The target is an antitoxin VbhA domain-containing protein from Mesorhizobium.

Target sequence: MMGKQLQQRYMRVTDEKSSFLRDVCKTLRREYGYPAGSEQAMGIANEILALFESGLTDEESLLDAYRRGKV

Starting nanobody (VHH) binder, numbered sequentially along the chain: QVQLVESGGGLVQAGDSLRLSCAASGRTFSLVDMGWFRQALGKEREFVAVISASGGSTYYTDSVKGRFTISRDNAKNTVYLQMNSLKPEDTAVYYCARENLYETDDDDIASFYAYWGQGTQVTVSS

The two are predicted to dock like this:
Amino acid sequence: MMGKQLQQRYMRVTDEKSSFLRDVCKTLRREYGYPAGSEQAMGIANEILALFESGLTDEESLLDAYRRGKV
Amino acid sequence: QVQLVESGGGLVQAGDSLRLSCAASGRTFSLVDMGWFRQALGKEREFVAVISASGGSTYYTDSVKGRFTISRDNAKNTVYLQMNSLKPEDTAVYYCARENLYETDDDDIASFYAYWGQGTQVTVSS
């Protein structure tokens, strides 16, 4: 509760690209059941950044590519 | 591998200016926020400034607003902190930090940053 309020007040500076990528990482972390702040959550972030840099720029493509690598 | 190297610190007098630089490695620099933090002797690390991935948005702690300016050059993988009107209270080790796009329930905004430099000392004499 308090962490979410502070995060909102921190007001992660507005950037549609990074906000979008954070949402993708959050979706995958929750889908696979990884704790917030875990090494597995960091691994998702690293892989999603690499996929985005490789040319996958929409949510469905990123989610599908990550899921295929896990399955 | 992400590596962050700060430079530009030094000993200056109150009222002087300094410009800190942070050279980052890695291919995804332009996709993530960058921040500056500082730690004075005997105190906890505190947030100073953050800049968005594109450089379009910034946010500062109240004690440095109007005096410090964060900026970035994505072509050079570098983030800067221009520090004007320095005060003895600004004396600290200054750290560059890079976010990692994951969430935490921790109250500390530093927890959003996964990679840190070694720091550069800024000393402001009265």

All structures and outcomes below are computational predictions, and none has been tested experimentally.

The first candidate carries S52N, N100S, L101F and D107E. Binder S52 in CDR2 rests on target V13. In CDR3, L101 packs against target L21, R22 and L49, N100 grazes target M42 and A45, and D107 grazes target G3. If these mutations are applied, binding is predicted to go down. No reliable pose emerges to explain why, and the starting design remains the baseline.

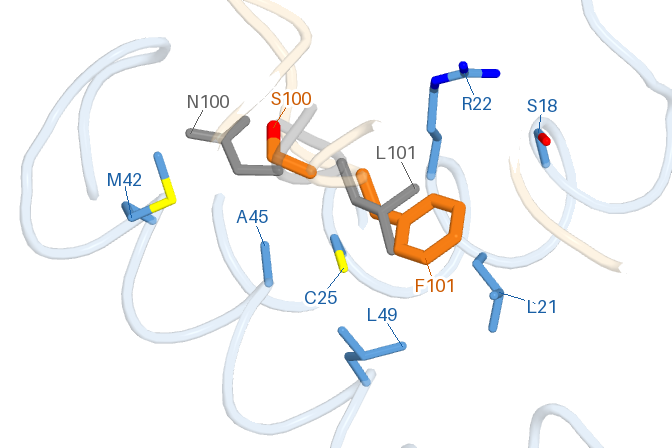
L101F and N100S near target L21, R22, M42 and L49, with old side chains gray, new ones orange and target residues blue. Each close-up shows one of several predicted models, with close polar atoms joined by dashes; the description keeps to bonds found in a majority of the models.

The next candidate combines S54Y, L101F, E103D and I109V. Binder S54 hydrogen-bonds to target D15, L101 sits against target L21, R22 and L49, and I109 meets target Y10. Binder E103 contacts target K26, salt-bridges R29 and shares a backbone hydrogen bond with G37. The set is classed as affinity-reducing in the prediction and is dropped. The binder cannot be placed with confidence, so the cause stays open.

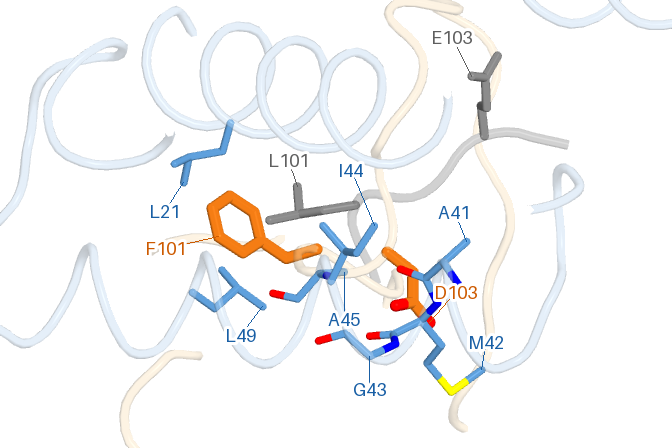
L101F and E103D laid onto the baseline pose, near target L21, M42, A45 and L49.

N100V and E103I put hydrophobic groups into CDR3, where N100 skims target M42 and A45 and E103 engages target K26, R29 and G37. The computed result reads as a probable loss in affinity, and the baseline stands. The pose is uncertain, although removing an acid beside two basic residues is a plausible cost.

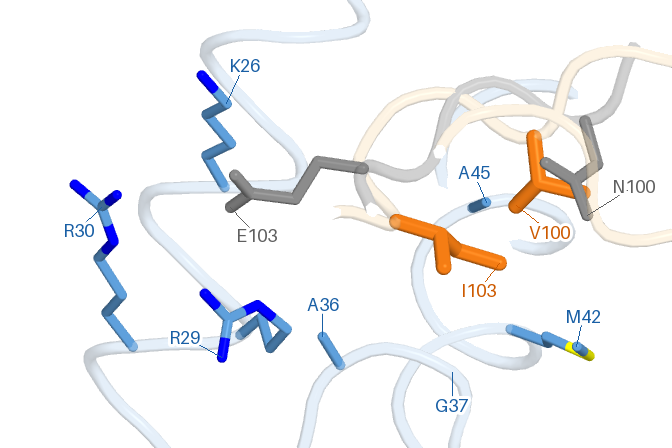
E103I and N100V with target K26, R29, G37, M42 and A45.

V32F and D33N alter CDR1, where V32 touches target L49 and D33 forms a salt bridge with target R22. With this pair, predicted binding goes up. Binder F32 stays on target L49, N33 hydrogen-bonds to target S18 and the V13 backbone, and binder T28 gains target E53. A neutral amide may suit a site near the acidic target D15, though the two mutations are not separated. Both enter the baseline.

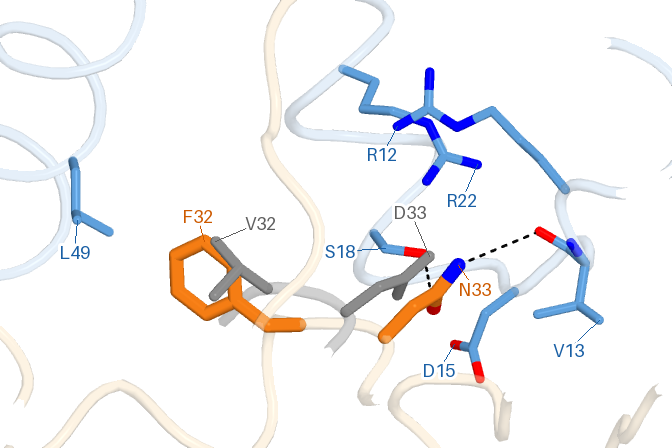
D33N and V32F with target V13, D15, S18, R22 and L49.

S57V, T104D, D105V and F112T follow. Binder S57 lies against target V13, T104 and D105 brush target G37 and A36 respectively, and F112 has no stable contact in this baseline. After these mutations, the binder is expected to show a large loss in affinity relative to the baseline. No dependable pose accounts for it, and none is kept.

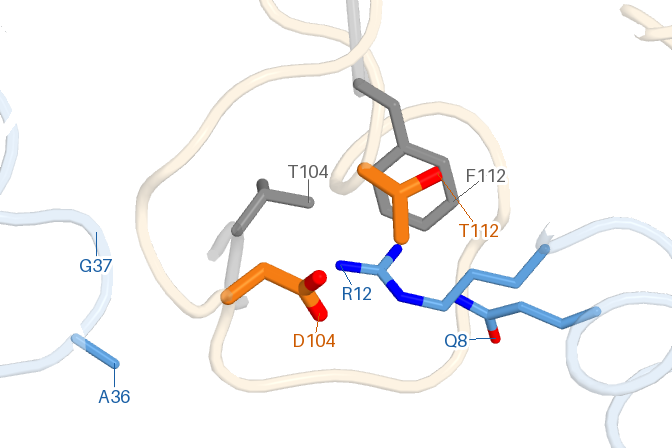
T104D and F112T with target Q8, R12, A36 and G37.

F32L and L101H change binder F32, which rests on target L49, and L101, which contacts target L21 and R22. Following these mutations, modelled binding is reduced, so the baseline holds. L32 only grazes target L21. H101 contacts target L21, A45 and L49 and bonds to the target backbone, but the binder loses the backbone bonds from A53 to target D15 and from E103 to target G37. A polar ring may fit this largely hydrophobic patch poorly.

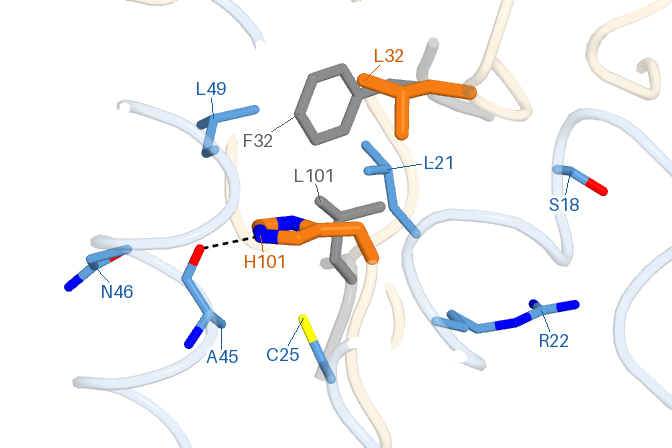
L101H and F32L with target L21, R22, A45 and L49.

S52G and D106S come next. Binder S52 now packs against and hydrogen-bonds to target D15, while D106 in CDR3 has no lasting contact. If both are applied, binding is predicted to go up. G52 only skims target V13 and D15, and S106 remains free. Binder I109 gains target R12, while L101 loses its packing on target R22. These contacts do not clearly explain the gain, though glycine may ease the fit of CDR2. Both mutations are carried forward.

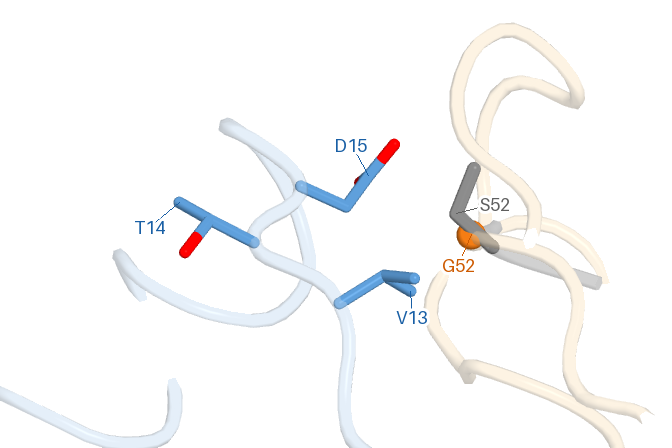
S52G beside target V13, T14 and D15.

N33H and S54H replace two hydrogen-bonding residues: N33 bonds to target V13 and S18, and S54 to target D15. The prediction marks the pair as strongly affinity-reducing, and it is discarded. The binder shifts, H33 moves to target T14, H54 has no steady partner, and binder A53 loses target D15. The rings may be too bulky for this polar network.

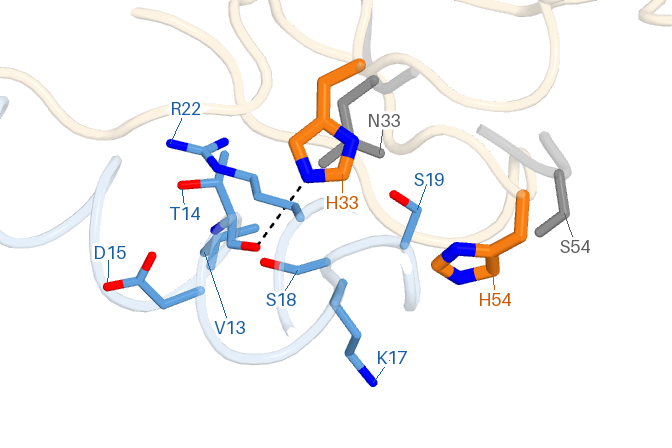
N33H and S54H with target V13, T14, D15 and S18.

Another candidate joins the reversions G52S and S106D to L101F and E103D. Binder G52 skims target V13 and D15, S106 is free, L101 contacts target L21 and L49, and E103 salt-bridges target K26 and R29. The predicted reading is a large loss in affinity, with no reliable pose. Undoing an earlier gain probably contributes, and L101F has now appeared repeatedly in weaker candidates, though never alone. The baseline is unchanged.

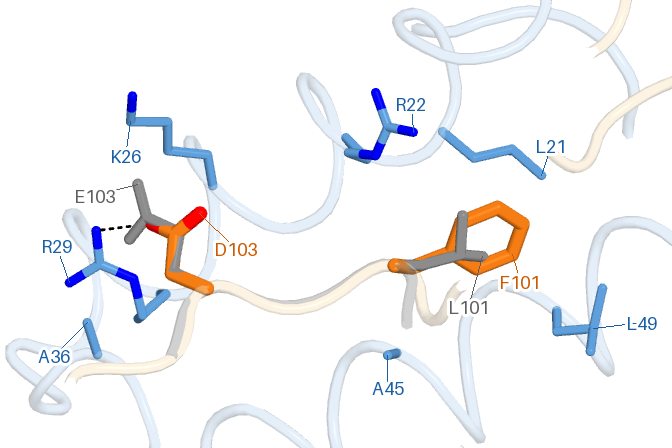
L101F and E103D with target L21, K26, R29 and L49.

A53V and E103D affect binder A53, whose backbone bonds to target D15, and E103, which bridges target K26 and R29. Here predicted binding goes down sharply, and neither is kept. In a shifted pose, V53 merely brushes target K17 and binder S54 loses its bonds to target D15. D103 keeps the salt bridge to target R29 but not to K26. Crowding in CDR2 and the shorter reach of aspartate could both matter.

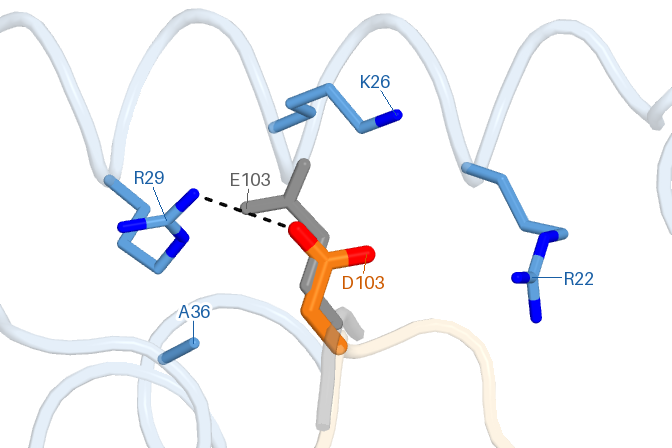
E103D with target R22, K26, R29 and A36.

V50F, Y59W, Y102M and E103Q span two loops. In CDR2, V50 touches target V13 and Y59 touches target M11. In CDR3, Y102 covers target A41, M42 and A45, while E103 pairs with target K26 and R29. After these changes, computed affinity falls far below the baseline, which is retained. The pose is unresolved, so added CDR2 bulk, the missing ring and the lost charge are only possible causes.

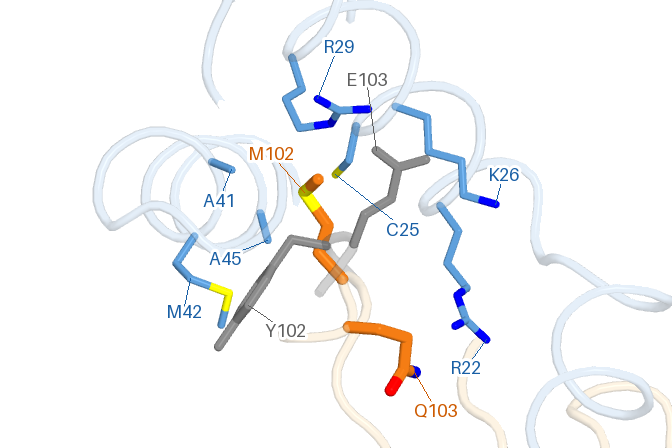
Y102M and E103Q with target K26, R29, A41, M42 and A45.

S30D and Y102E introduce acids where binder S30 grazes target K17 and Y102 lies on target A41, M42 and A45. Following this pair, predicted binding is greatly reduced, and it is set aside. D30 gains a salt bridge to target K17. E102 bonds to the target G37 backbone but packs only against A41. Lost nonpolar coverage of that helix probably outweighs the new polar contacts.

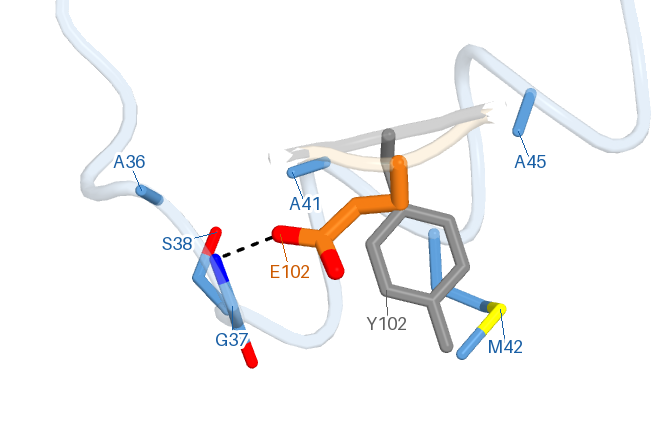
Y102E with target G37, A41, M42 and A45.

N100D, Y102N, F112V and Y115F all lie in CDR3. The N100 backbone bonds to target R22, Y102 covers target A41, M42 and A45, F112 meets target R12, and Y115 has no stable partner. If these are applied, binding is expected to drop steeply. The pose moves, D100 only brushes target R22, and N102 retains just target A41, although V112 reaches target M11 and R12. Reduced helix packing is again a possible cause, and the baseline stays.

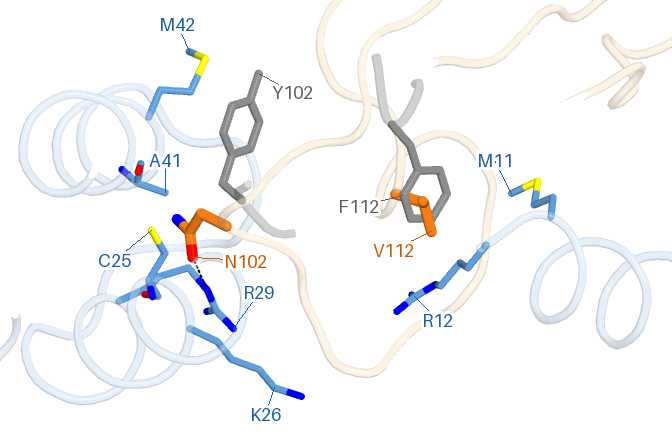
Y102N and F112V with target M11, R12, A41 and M42.

L31Y, S54N, Y102V and D107I involve all three CDRs. Binder L31 contacts target L21 and F52, S54 bonds to target D15, Y102 covers target A41, M42 and A45, and D107 salt-bridges target R9. The combination is predicted to be strongly affinity-reducing and is not adopted. Y31 trades target L21 for K17, N54 keeps only its backbone bond, V102 misses target A45, and I107 disengages. Several losses may add up.

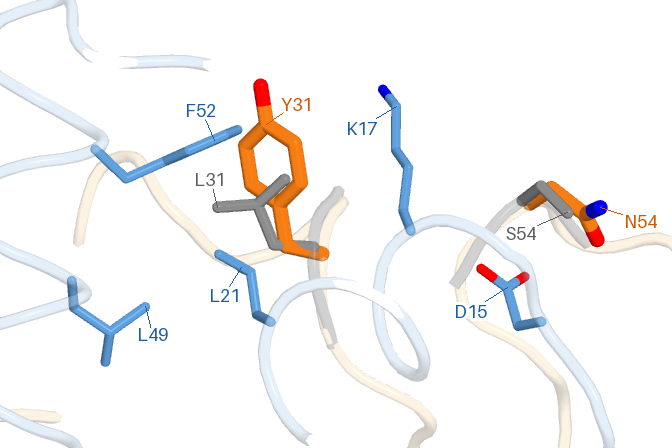
L31Y and S54N with target D15, K17, L21 and F52.

N100L, D108Y, I109P and F112H remodel CDR3. The N100 backbone bonds to target R22, D108 grazes target Q8, I109 contacts target Q8, M11 and R12, and F112 rests on target R12. The modelled result points to a probable gain in affinity, and all four join the baseline. L100 and Y108 make only glancing contacts, but P109 lies along target Q8, R9 and Y10, and H112 packs against Y10. Binder E99 and D107 gain hydrogen bonds to target Y10, and framework F47 gains one to target Q8. The benefit plausibly comes from this collective hold on the target loop.

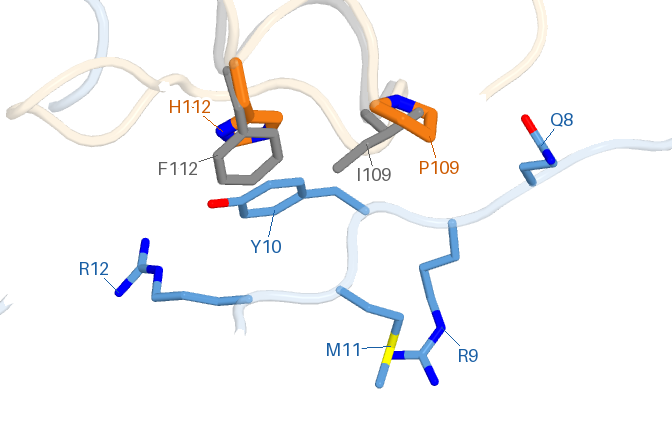
I109P and F112H along target Q8, R9, Y10, M11 and R12.

A53T, S54Y, E99W and Y108S are then combined. Binder A53 and S54 bond to target D15, E99 bonds to target Y10 and salt-bridges R22, and Y108 skims target Y10. With these mutations, computed binding goes down markedly, and they are dropped. No trustworthy pose results, but tryptophan cannot preserve the salt bridge, and larger residues may crowd target D15.

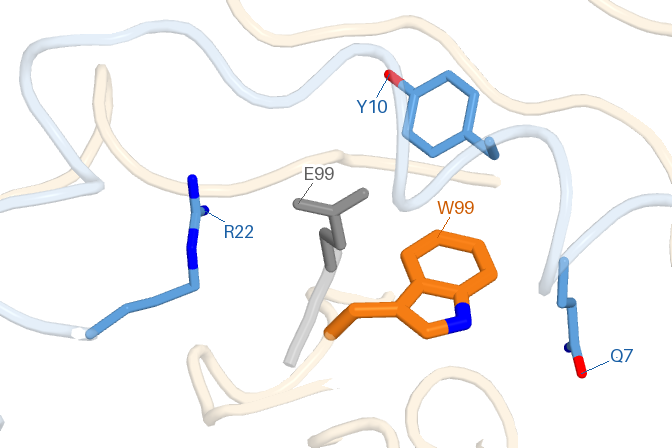
E99W with target Q7, Y10 and R22.

L31V and H112L change binder L31, on target L21 and F52, and H112, on target Y10. After this pair, the binder is predicted to have much lower affinity than the baseline, which stands. V31 keeps both partners, whereas L112 only brushes target R12. Binder F47 and T61 lose their bonds to target Q8, and E99 loses its bond to target Y10. This implicates position 112 without isolating it.

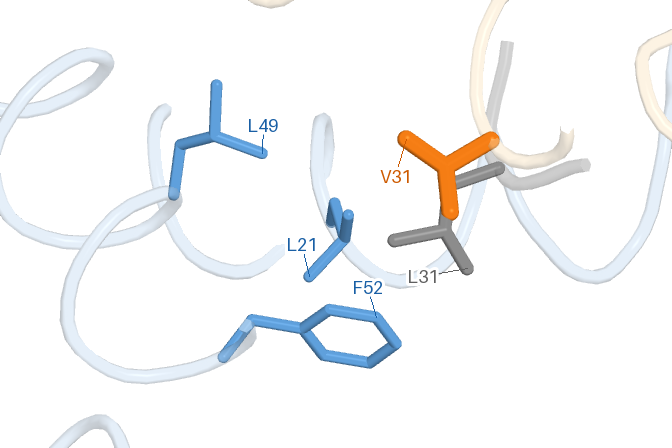
L31V with target L21, L49 and F52.

N33D and H112F restore starting residues where N33 bonds to target V13 and S18 and H112 contacts target Y10. Following these reversions, modelled binding is greatly reduced, and neither is retained. D33 regains the salt bridge to target R22 but sits near the like-charged D15. F112 moves to target R12, and the same bonds to target Q8 and Y10 disappear as with leucine. Both repulsion and a disturbed loop interface may contribute.

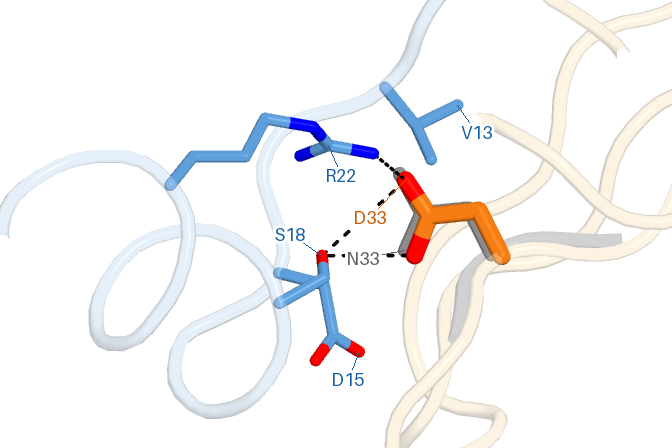
N33D with target V13, D15, S18 and R22.

F32Y and Y102H exchange aromatic rings where F32 meets target L49 and Y102 covers target A41, M42 and A45. If both are applied, binding is predicted to fall substantially, so the baseline is kept. Each new ring retains the same partners, while binder N33 loses its bond to the target V13 backbone. The contacts hardly explain so large a drop, though more polar rings may suit these nonpolar surfaces less well.

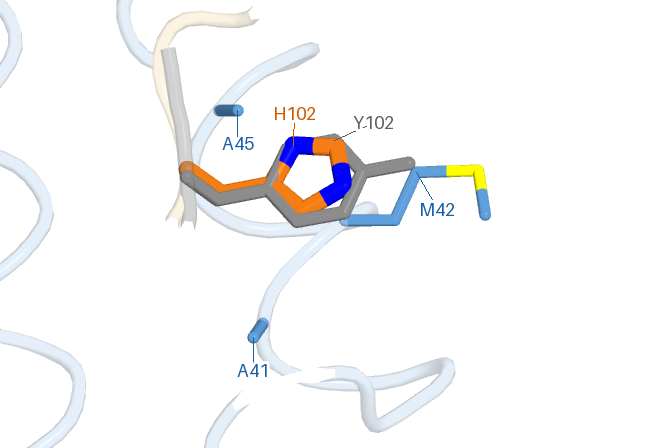
Y102H against target A41, M42 and A45.

The best design overall carries V32F, D33N, S52G, N100L, D106S, D108Y, I109P and F112H. Its predicted binding is far better than that of the start, with moderate confidence in the interface.

Final sequence: QVQLVESGGGLVQAGDSLRLSCAASGRTFSLFNMGWFRQALGKEREFVAVIGASGGSTYYTDSVKGRFTISRDNAKNTVYLQMNSLKPEDTAVYYCARELLYETDSDYPASHYAYWGQGTQVTVSS

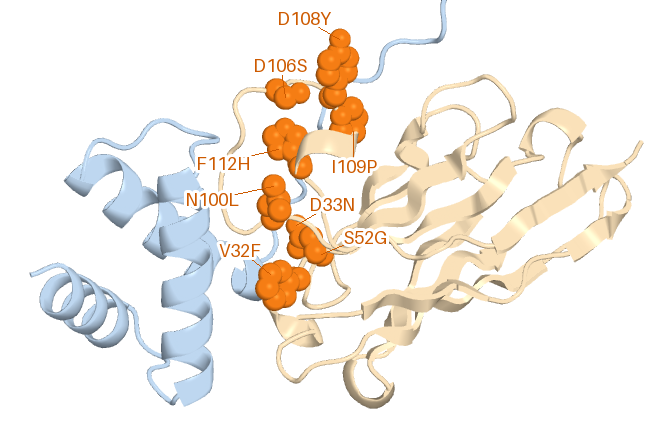
The final complex, with the target pale blue, the binder pale orange and side chains that differ from the start as orange spheres.

Against the target helices, the predictions favor hydrophobic binder residues: L31 on target L21 and F52, F32 on target L49, L101 on target L21, and Y102 across target A41, M42 and A45. They favor glutamates facing the basic residues, with binder E99 at target R22 and E103 reaching target K26 and R29. Around target V13 to S18, they favor a neutral N33 and small residues at binder positions 52 to 54. The target loop from Q8 to Y10 is best held by binder P109 and H112, supported by hydrogen bonds from E99, D107 and the framework.

The predictions disfavor candidates with added bulk at binder positions 53 and 54, an acid at 33, or replacements for L101, Y102, E103 or H112. A new salt bridge does not by itself ensure a predicted gain. Because every candidate changes several residues, these preferences are inferred from combinations.